# Substitutions in a minibinder against a streptococcal putative plasmid recombination enzyme

The target is a putative plasmid recombination enzyme from Streptococcus.

Target sequence: MSYVVARRAKYKSGQLTAIYNHNERIFKNHSNKEIDVEKSHLNYELTNRDQAQNYHKQIKEHINENRLSTRGVRKDAILCNEWIITSDKTFFNSLDEKQTREFFETAKDYFAEKYGDANIAYARVHLDESTPHMHLGIVPMKNGK

Starting binder: EPVTIEVDPDGDYRVRVGFDEDRIDRAIRELPRIVRTVDDPELRAAVRLVARLVEWIERLARR

The two are predicted to dock like this:
């Protein structure tokens, strides 16, 4: 039996740099023992964004440029909804590299359709752990409500 | 149950759809009905996403 999983986590401003460092493998000393640093070069980004820039700065600039909130952007506001999209190892072992990319692109395209392509801050595919998965970050349209 | 929906204490979602060869057609037919019963818009979007991925998997298996 195989499965598909979509998991959502919500992040505030103070969490974004740590999430960036983790997702982009900025440091090589990982607490997660599943990460094989020799494979991290296989990871890829599905958006056209330059991820050399920290997610925190990128998201703040996006909010300022688009005025996602008119007033009352709170310090505790959710600035990023991160989705983790994955399946089991058996399923991914049945796919070649192109099909693996198509699976994650299908998920990214759904989110772009639903929430707007401009609001997708990152779509990072990790191939350097035991099971492929994608971290996809979305800037919520109405931060701070 | 082919579809499992969990909300953890922090309010984060986890949507999981299990399938195998003899259940993928049932999962595809059942998911639209489940979407209509979900009131939370974010959770509904998660179920629709998973439905699109299961449909992609079914098309791949037919190739």
């Amino acid at each position: 039996m195989s499965y598909v999983v979509a998991r959502r986590a919500k992040y505030k401003s103070g969490q974004l740099t740590a999430i960036y460092n983790h997702n982009e493998r900025i440091f090589k000393n990982h607490s997660n023992k599943e990460i094989d640093v020799e494979k991290s070069h296989l990871n890829y980004e599905l958006t056209n964004r330059d991820q050399a820039q920290n997610y925190h700065k990128q998201i703040k600039e996006h909010i300022n440029e688009n005025r996602l909130s008119t007033r009352g952007v709170r310090k505790d506001a959710i600035l990023c909804n991160e989705w983790i999209i994955t399946s089991d190892k058996t399923f991914f072992n049945s796919l070649d590299e192109k099909q693996t990319r198509e699976f994650f692109e299908t998920a990214k395209d759904y989110f772009a359709e639903k929430y707007g392509d401009a609001n997708i801050a990152y779509a990072r595919v990790h191939l350097d752990e035991s099971t492929p998965h994608m971290h996809l970050g979305i800037v919520p349209m109405k931060n701070g409500k | 149950e082919p579809v499992t929906i969990e909300v953890d204490p922090d309010g984060d979602y986890r949507v999981r759809v299990g399938f195998d060869e003899d259940r993928i057609d049932r999962a595809i037919r059942e998911l639209p009905r489940i979407v209509r019963t979900v009131d939370d818009p974010e959770l509904r979007a998660a179920v629709r996403l998973v439905a699109r991925l299961v449909e992609w998997i079914e098309r791949l298996a037919r190739r």

All structures and changes in binding described here are computational predictions, and none is confirmed by measurement.

## Round 1: R16->L and R52->N

Binder R16, on strand 2, lies against target Y3 and V5. Binder R52, on helix 2, touches target T106 and Y110 and forms a salt bridge with E113. Together, the substitutions sharply lower predicted affinity, and the starting design remains the incumbent. The variant cannot be placed reliably on the target, so the lost salt bridge is only one possible cause.

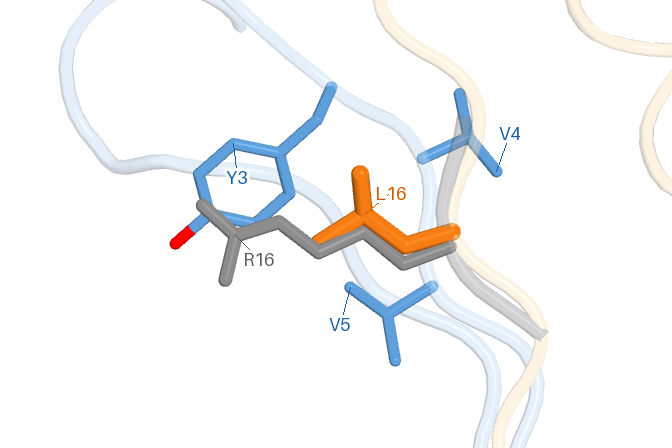
R16->L beside target Y3, V4 and V5, with the old side chain gray, the new one orange and target residues blue. Throughout, dashed lines are the polar contacts of just the one model drawn; only those that persist from model to model count as bonds in the text.

## Round 2: F19->N and L53->F

Binder F19, on strand 2, pairs its backbone with target S2 and contacts Y3. Binder L53, on helix 2, sits among target V4, F103, T106 and A107. Computed affinity decreases relative to the incumbent, which stays. Binder N19 only grazes the target, F53 adds target I85, and the strand pairing shifts register. Either losing one ring or accommodating another might displace the strand.

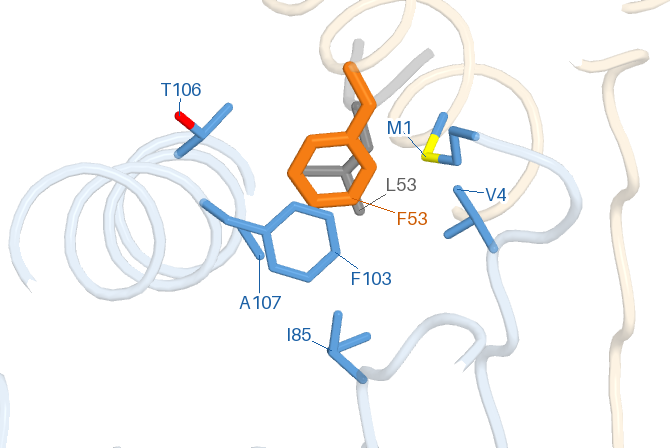
L53->F among target V4, I85, F103, T106 and A107.

## Round 3: V15->D and R52->I

Binder V15, on strand 2, pairs with the backbone of target A6, while binder R52 meets target T106, Y110 and E113. The variant is predicted to be much the weaker binder and is dropped. No dependable bound structure emerges. Aspartate generally suits strands poorly and isoleucine cannot form a salt bridge, so either could contribute.

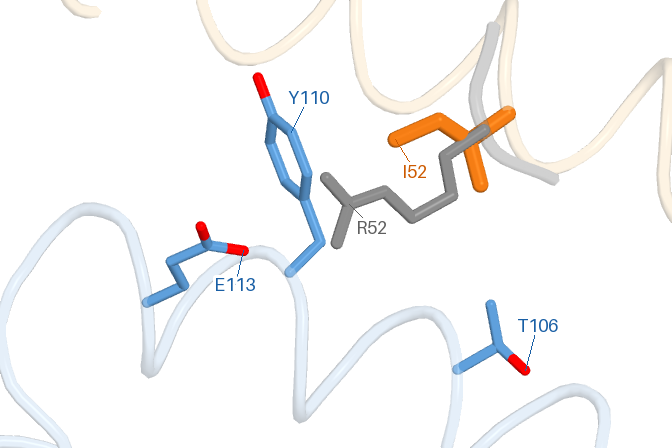
R52->I with target T106, Y110 and E113.

## Round 4: L49->F and L53->F

On binder helix 2, L49 contacts target I85, A107, Y110 and F111, and binder L53 covers the adjoining patch around target F103. Predicted affinity declines steeply, leaving the incumbent in place. The binding geometry is uncertain, but two rigid rings may be too bulky for the space the leucines fill.

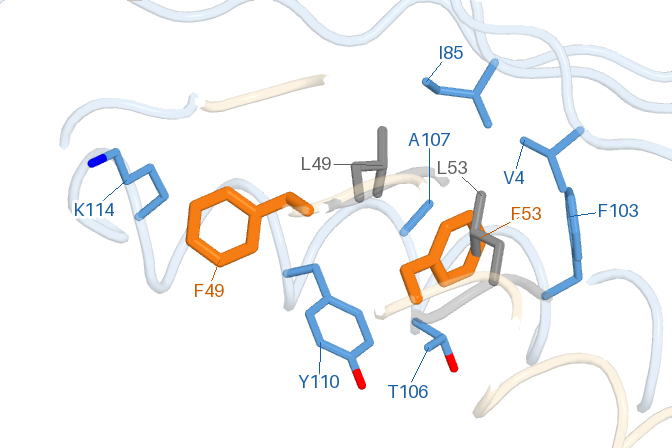
L49->F and L53->F with target V4, I85, F103, A107 and Y110.

## Round 5: W56->Y and R63->L

Binder W56, on helix 2, rests against target Q99, E102 and F103. The binder's terminal R63 only brushes target Q99 and E102. Modelled binding trails that of the incumbent, and neither substitution is kept. The variant has no reliable placement, so contacts cannot explain the result, although tyrosine offers less surface than tryptophan.

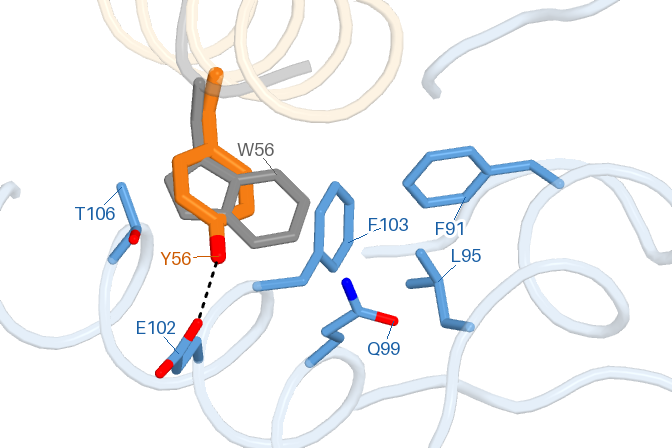
W56->Y near target Q99, E102, F103 and T106.

## Round 6: Y13->I and D39->E

Binder Y13, on strand 2, lies against target R8 and pairs with its backbone. Binder D39, in a loop, has no lasting target contact. These substitutions raise predicted affinity, and the variant becomes the incumbent. Binder I13 preserves both interactions and also reaches target W83, while binder E39 remains unengaged. Isoleucine's preference for strands may help, but the two effects are not separated.

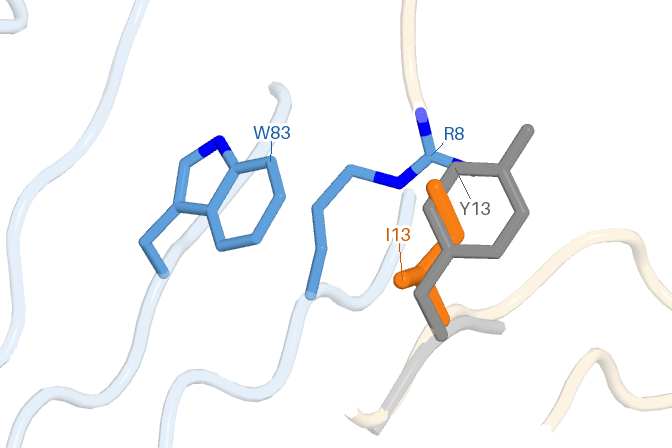
Y13->I with target R8 and W83.

## Round 7: D12->T and R14->T

On the incumbent's strand 2, D12 touches target A9 and R14 touches target R7. Computed affinity increases, and both threonines are carried forward. Binder T12 now leans on target R7 and binder T14 hydrogen-bonds to it, although binder R52 loses target Y110. Threonine favors strands, and removing a positive charge beside target R7 plausibly relieves repulsion.

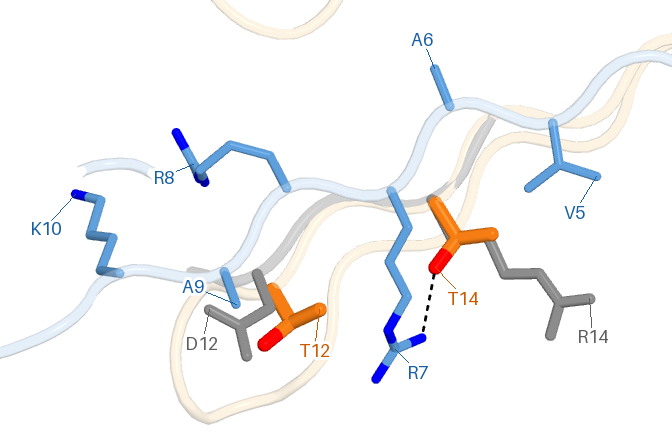
D12->T and R14->T along target residues V5 to K10.

## Round 8: A46->E and L49->V

On helix 2, binder A46 faces target W83, and binder L49 contacts target A107, Y110 and F111. The variant is expected to be a far weaker binder and is set aside. Binder E46 gains a salt bridge to target R8, and binder V49 keeps the leucine's partners. However, binder G11 and T14 lose their hydrogen bonds to the target, and I13 loses its packing against target R8. The glutamate may disturb the neighboring strand, or valine may fill its site less well.

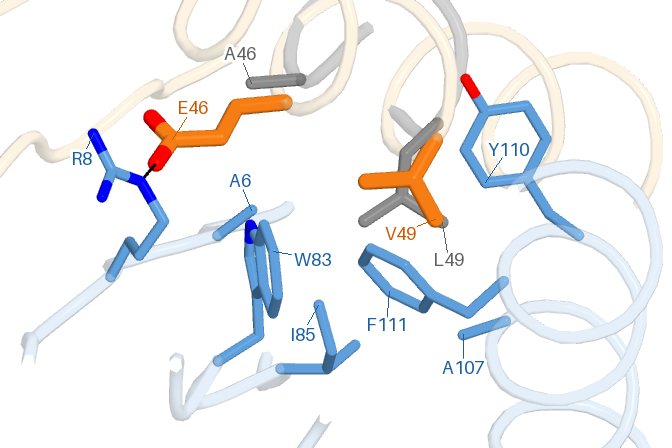
A46->E and L49->V with target R8, W83, A107, Y110 and F111.

## Round 9: I13->V and I57->L

Binder I13 holds target R8 through backbone pairing and packing, while binder I57, on helix 2, touches target F91. Predicted affinity declines greatly, so both isoleucines stay. Binder V13 retains only the backbone bond, and binder L57 trades target F91 for V4 and F103. Binder G11, R52 and W56 also lose contacts, suggesting that side-chain shape matters even when hydrophobicity is conserved.

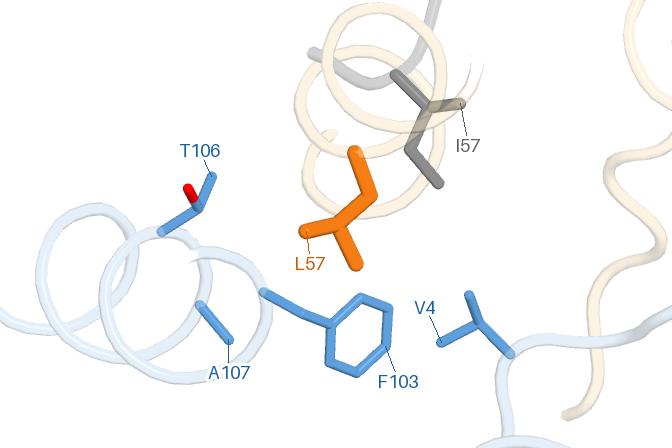
I57->L with target V4, F103, T106 and A107, the old binder superimposed on the new pose.

## Round 10: T12->L and W56->Q

Binder T12 contacts target R7, and binder W56 spans target Q99, E102, F103 and T106. Modelled binding falls far behind that of the incumbent, which is retained. Binder L12 still meets target R7, but binder T14 loses its hydrogen bond there, and Q56 keeps only target T106. Losing the broad indole surface is a likely contributor.

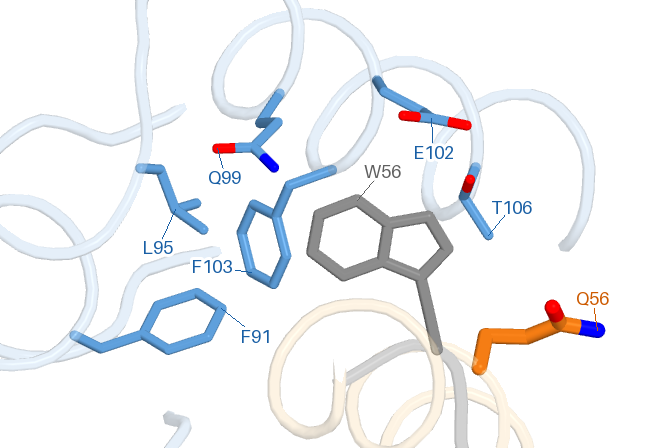
W56->Q near target Q99, E102, F103 and T106.

## Round 11: W56->Y and L60->V

Binder W56 covers the target helix between Q99 and T106, and binder L60, a turn further along helix 2, touches target Q99. The pair lowers predicted affinity and is not adopted. Binder Y56 contacts target F103 and hydrogen-bonds to target E102 and the Q99 backbone. Binder V60 scarcely reaches the target, and T14 again loses its bond to target R7. The new polar bonds apparently do not repay the reduced packing.

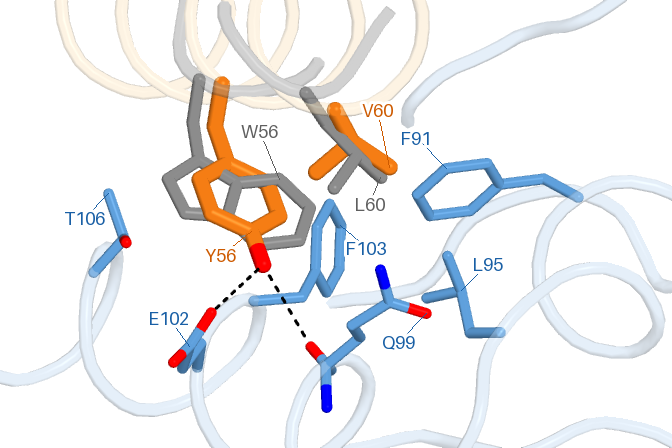
W56->Y and L60->V with target L95, Q99, E102 and F103.

## Round 12: A45->G and A46->Q

On helix 2, the backbone of binder A45 hydrogen-bonds to target Y110, and binder A46 abuts target W83. Computed affinity decreases greatly, and the alanines remain. Both interactions survive and others appear, including a bond from binder Q46 to the backbone of target A6. Yet binder G11 and I13 lose contacts with target R8, as they do with A46->E. A longer residue 46 may crowd this region, and glycine may loosen the helix.

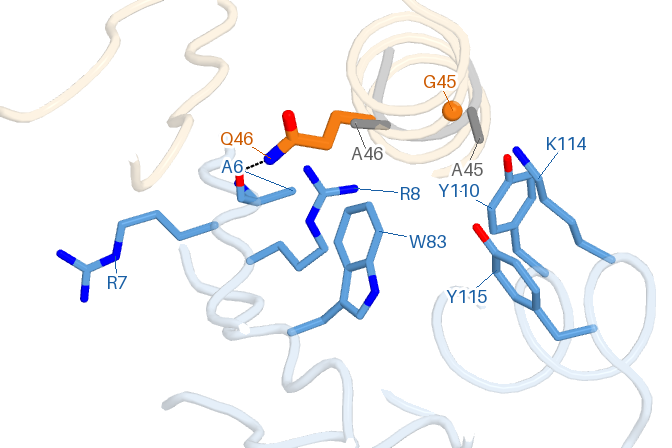
A45->G and A46->Q with target A6, R8, W83 and Y110.

## Round 13: L49->Y and W56->F

Binder L49 nestles against target A107, Y110 and F111, and binder W56 against target Q99, E102, F103 and T106. The variant is predicted to be by far the weaker binder and is discarded. Binder Y49 shifts toward target K114 and Y115, while binder F56 gives up target Q99 and F103. Target Y110 exchanges binder A45 and R48 for R52 and L53, which suggests a less favorable seating of the helix.

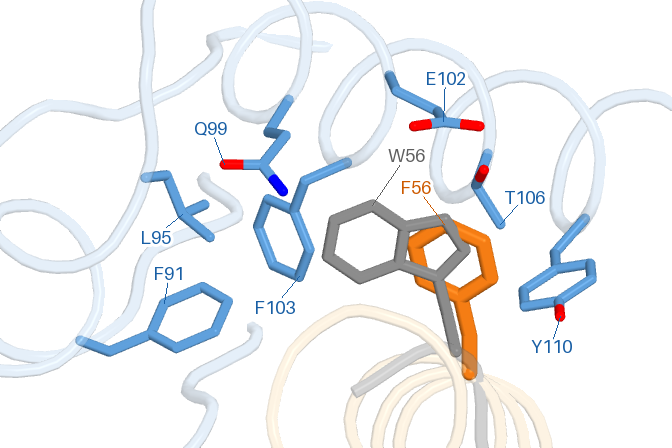
W56->F near target Q99, E102, F103 and T106.

## Round 14: I24->M and P32->M

Binder I24 and P32 belong to helix 1, and neither contacts the target consistently. Predicted affinity improves, making this variant the incumbent. Neither methionine engages the target, but binder A45 gains target K114, binder I57 gains target F103, and binder R48 no longer sits near the like charge of target K114. The effect seems indirect: replacing a proline may regularize the helix, or the methionines may adjust the fold.

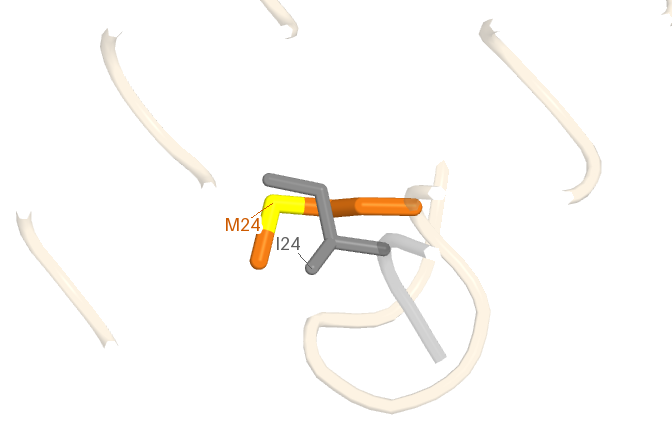
I24->M, with no target residue near enough to be drawn.

## Round 15: V17->I and L31->I

Binder V17, on strand 2, pairs with the backbone of target V4, while binder L31, on helix 1, has no stable target contact. Modelled binding trails the incumbent's by a wide margin, and the variant is dropped. Binder I17 keeps the backbone bond, but binder I57 loses target F103. So small a contact change leaves the size of the decline unexplained.

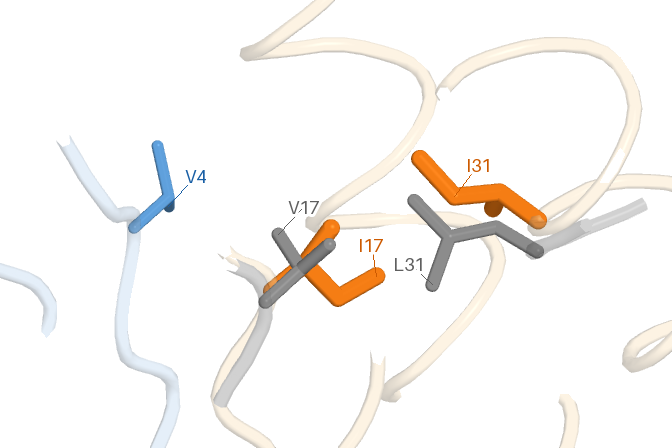
V17->I and L31->I with target V4.

## Round 16: V17->I and A46->E

Binder V17 pairs with target V4, and binder A46 lies against target W83. These substitutions greatly lower predicted affinity, so the incumbent stands. Both new residues only skim the target, and binder I13 and V15 lose their backbone bonds to target R8 and A6. Each substitution also appears in an earlier unfavorable pair, consistent with little room at either site, though neither is tested alone.

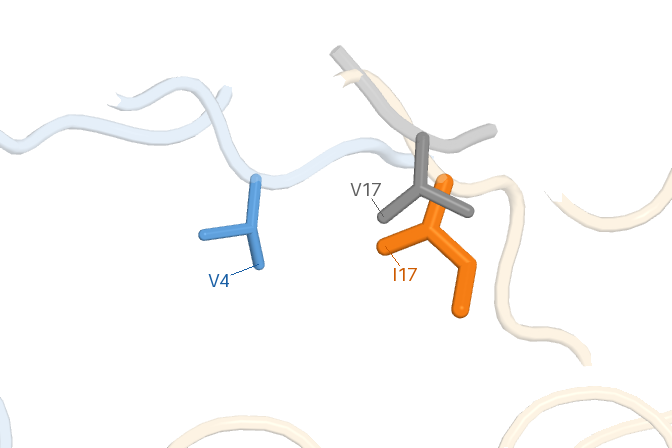
V17->I beside target V4.

## The design with D12->T, Y13->I, R14->T, I24->M, P32->M and D39->E

The best design is the round 14 variant, which is predicted to bind far better than the starting design and has a confidently modelled interface.

Final binder: EPVTIEVDPDGTITVRVGFDEDRMDRAIRELMRIVRTVEDPELRAAVRLVARLVEWIERLARR

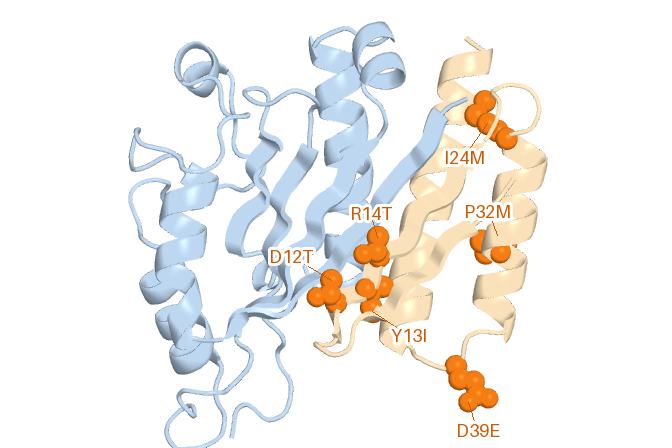
The final complex, with the target pale blue, the binder pale orange and side chains that differ from the start as orange spheres.

The predictions favor a binder that pairs a strand with the target's N-terminal strand. Binder positions 13, 15, 17 and 19 bond to the backbones of target R8, A6, V4 and S2, and binder G11 adds a bond to target R8. Strand-forming side chains suit this stretch of the binder: I13, V15, V17 and F19, with uncharged threonines at 12 and 14 near target R7.

Binder helix 2 supplies the rest of the interface. The favored pattern has small alanines at 45 and 46, leucines at 49 and 53 for the hydrophobic surface around target A107, a broad tryptophan at 56 over target F103, and aliphatic residues at 57 and 60. Binder E42 complements target R8 and K10, and binder R52 complements target E113.

Because all substitutions come in pairs, preferences at single positions remain inferences. With that limit, the predictions argue against aromatic rings at binder positions 49 and 53, longer side chains at 46, smaller ones at 56, polar residues at 15 and 19, isoleucine at 17 and removal of R52. They favor preserving strand pairing and close packing over adding a polar bond at their expense.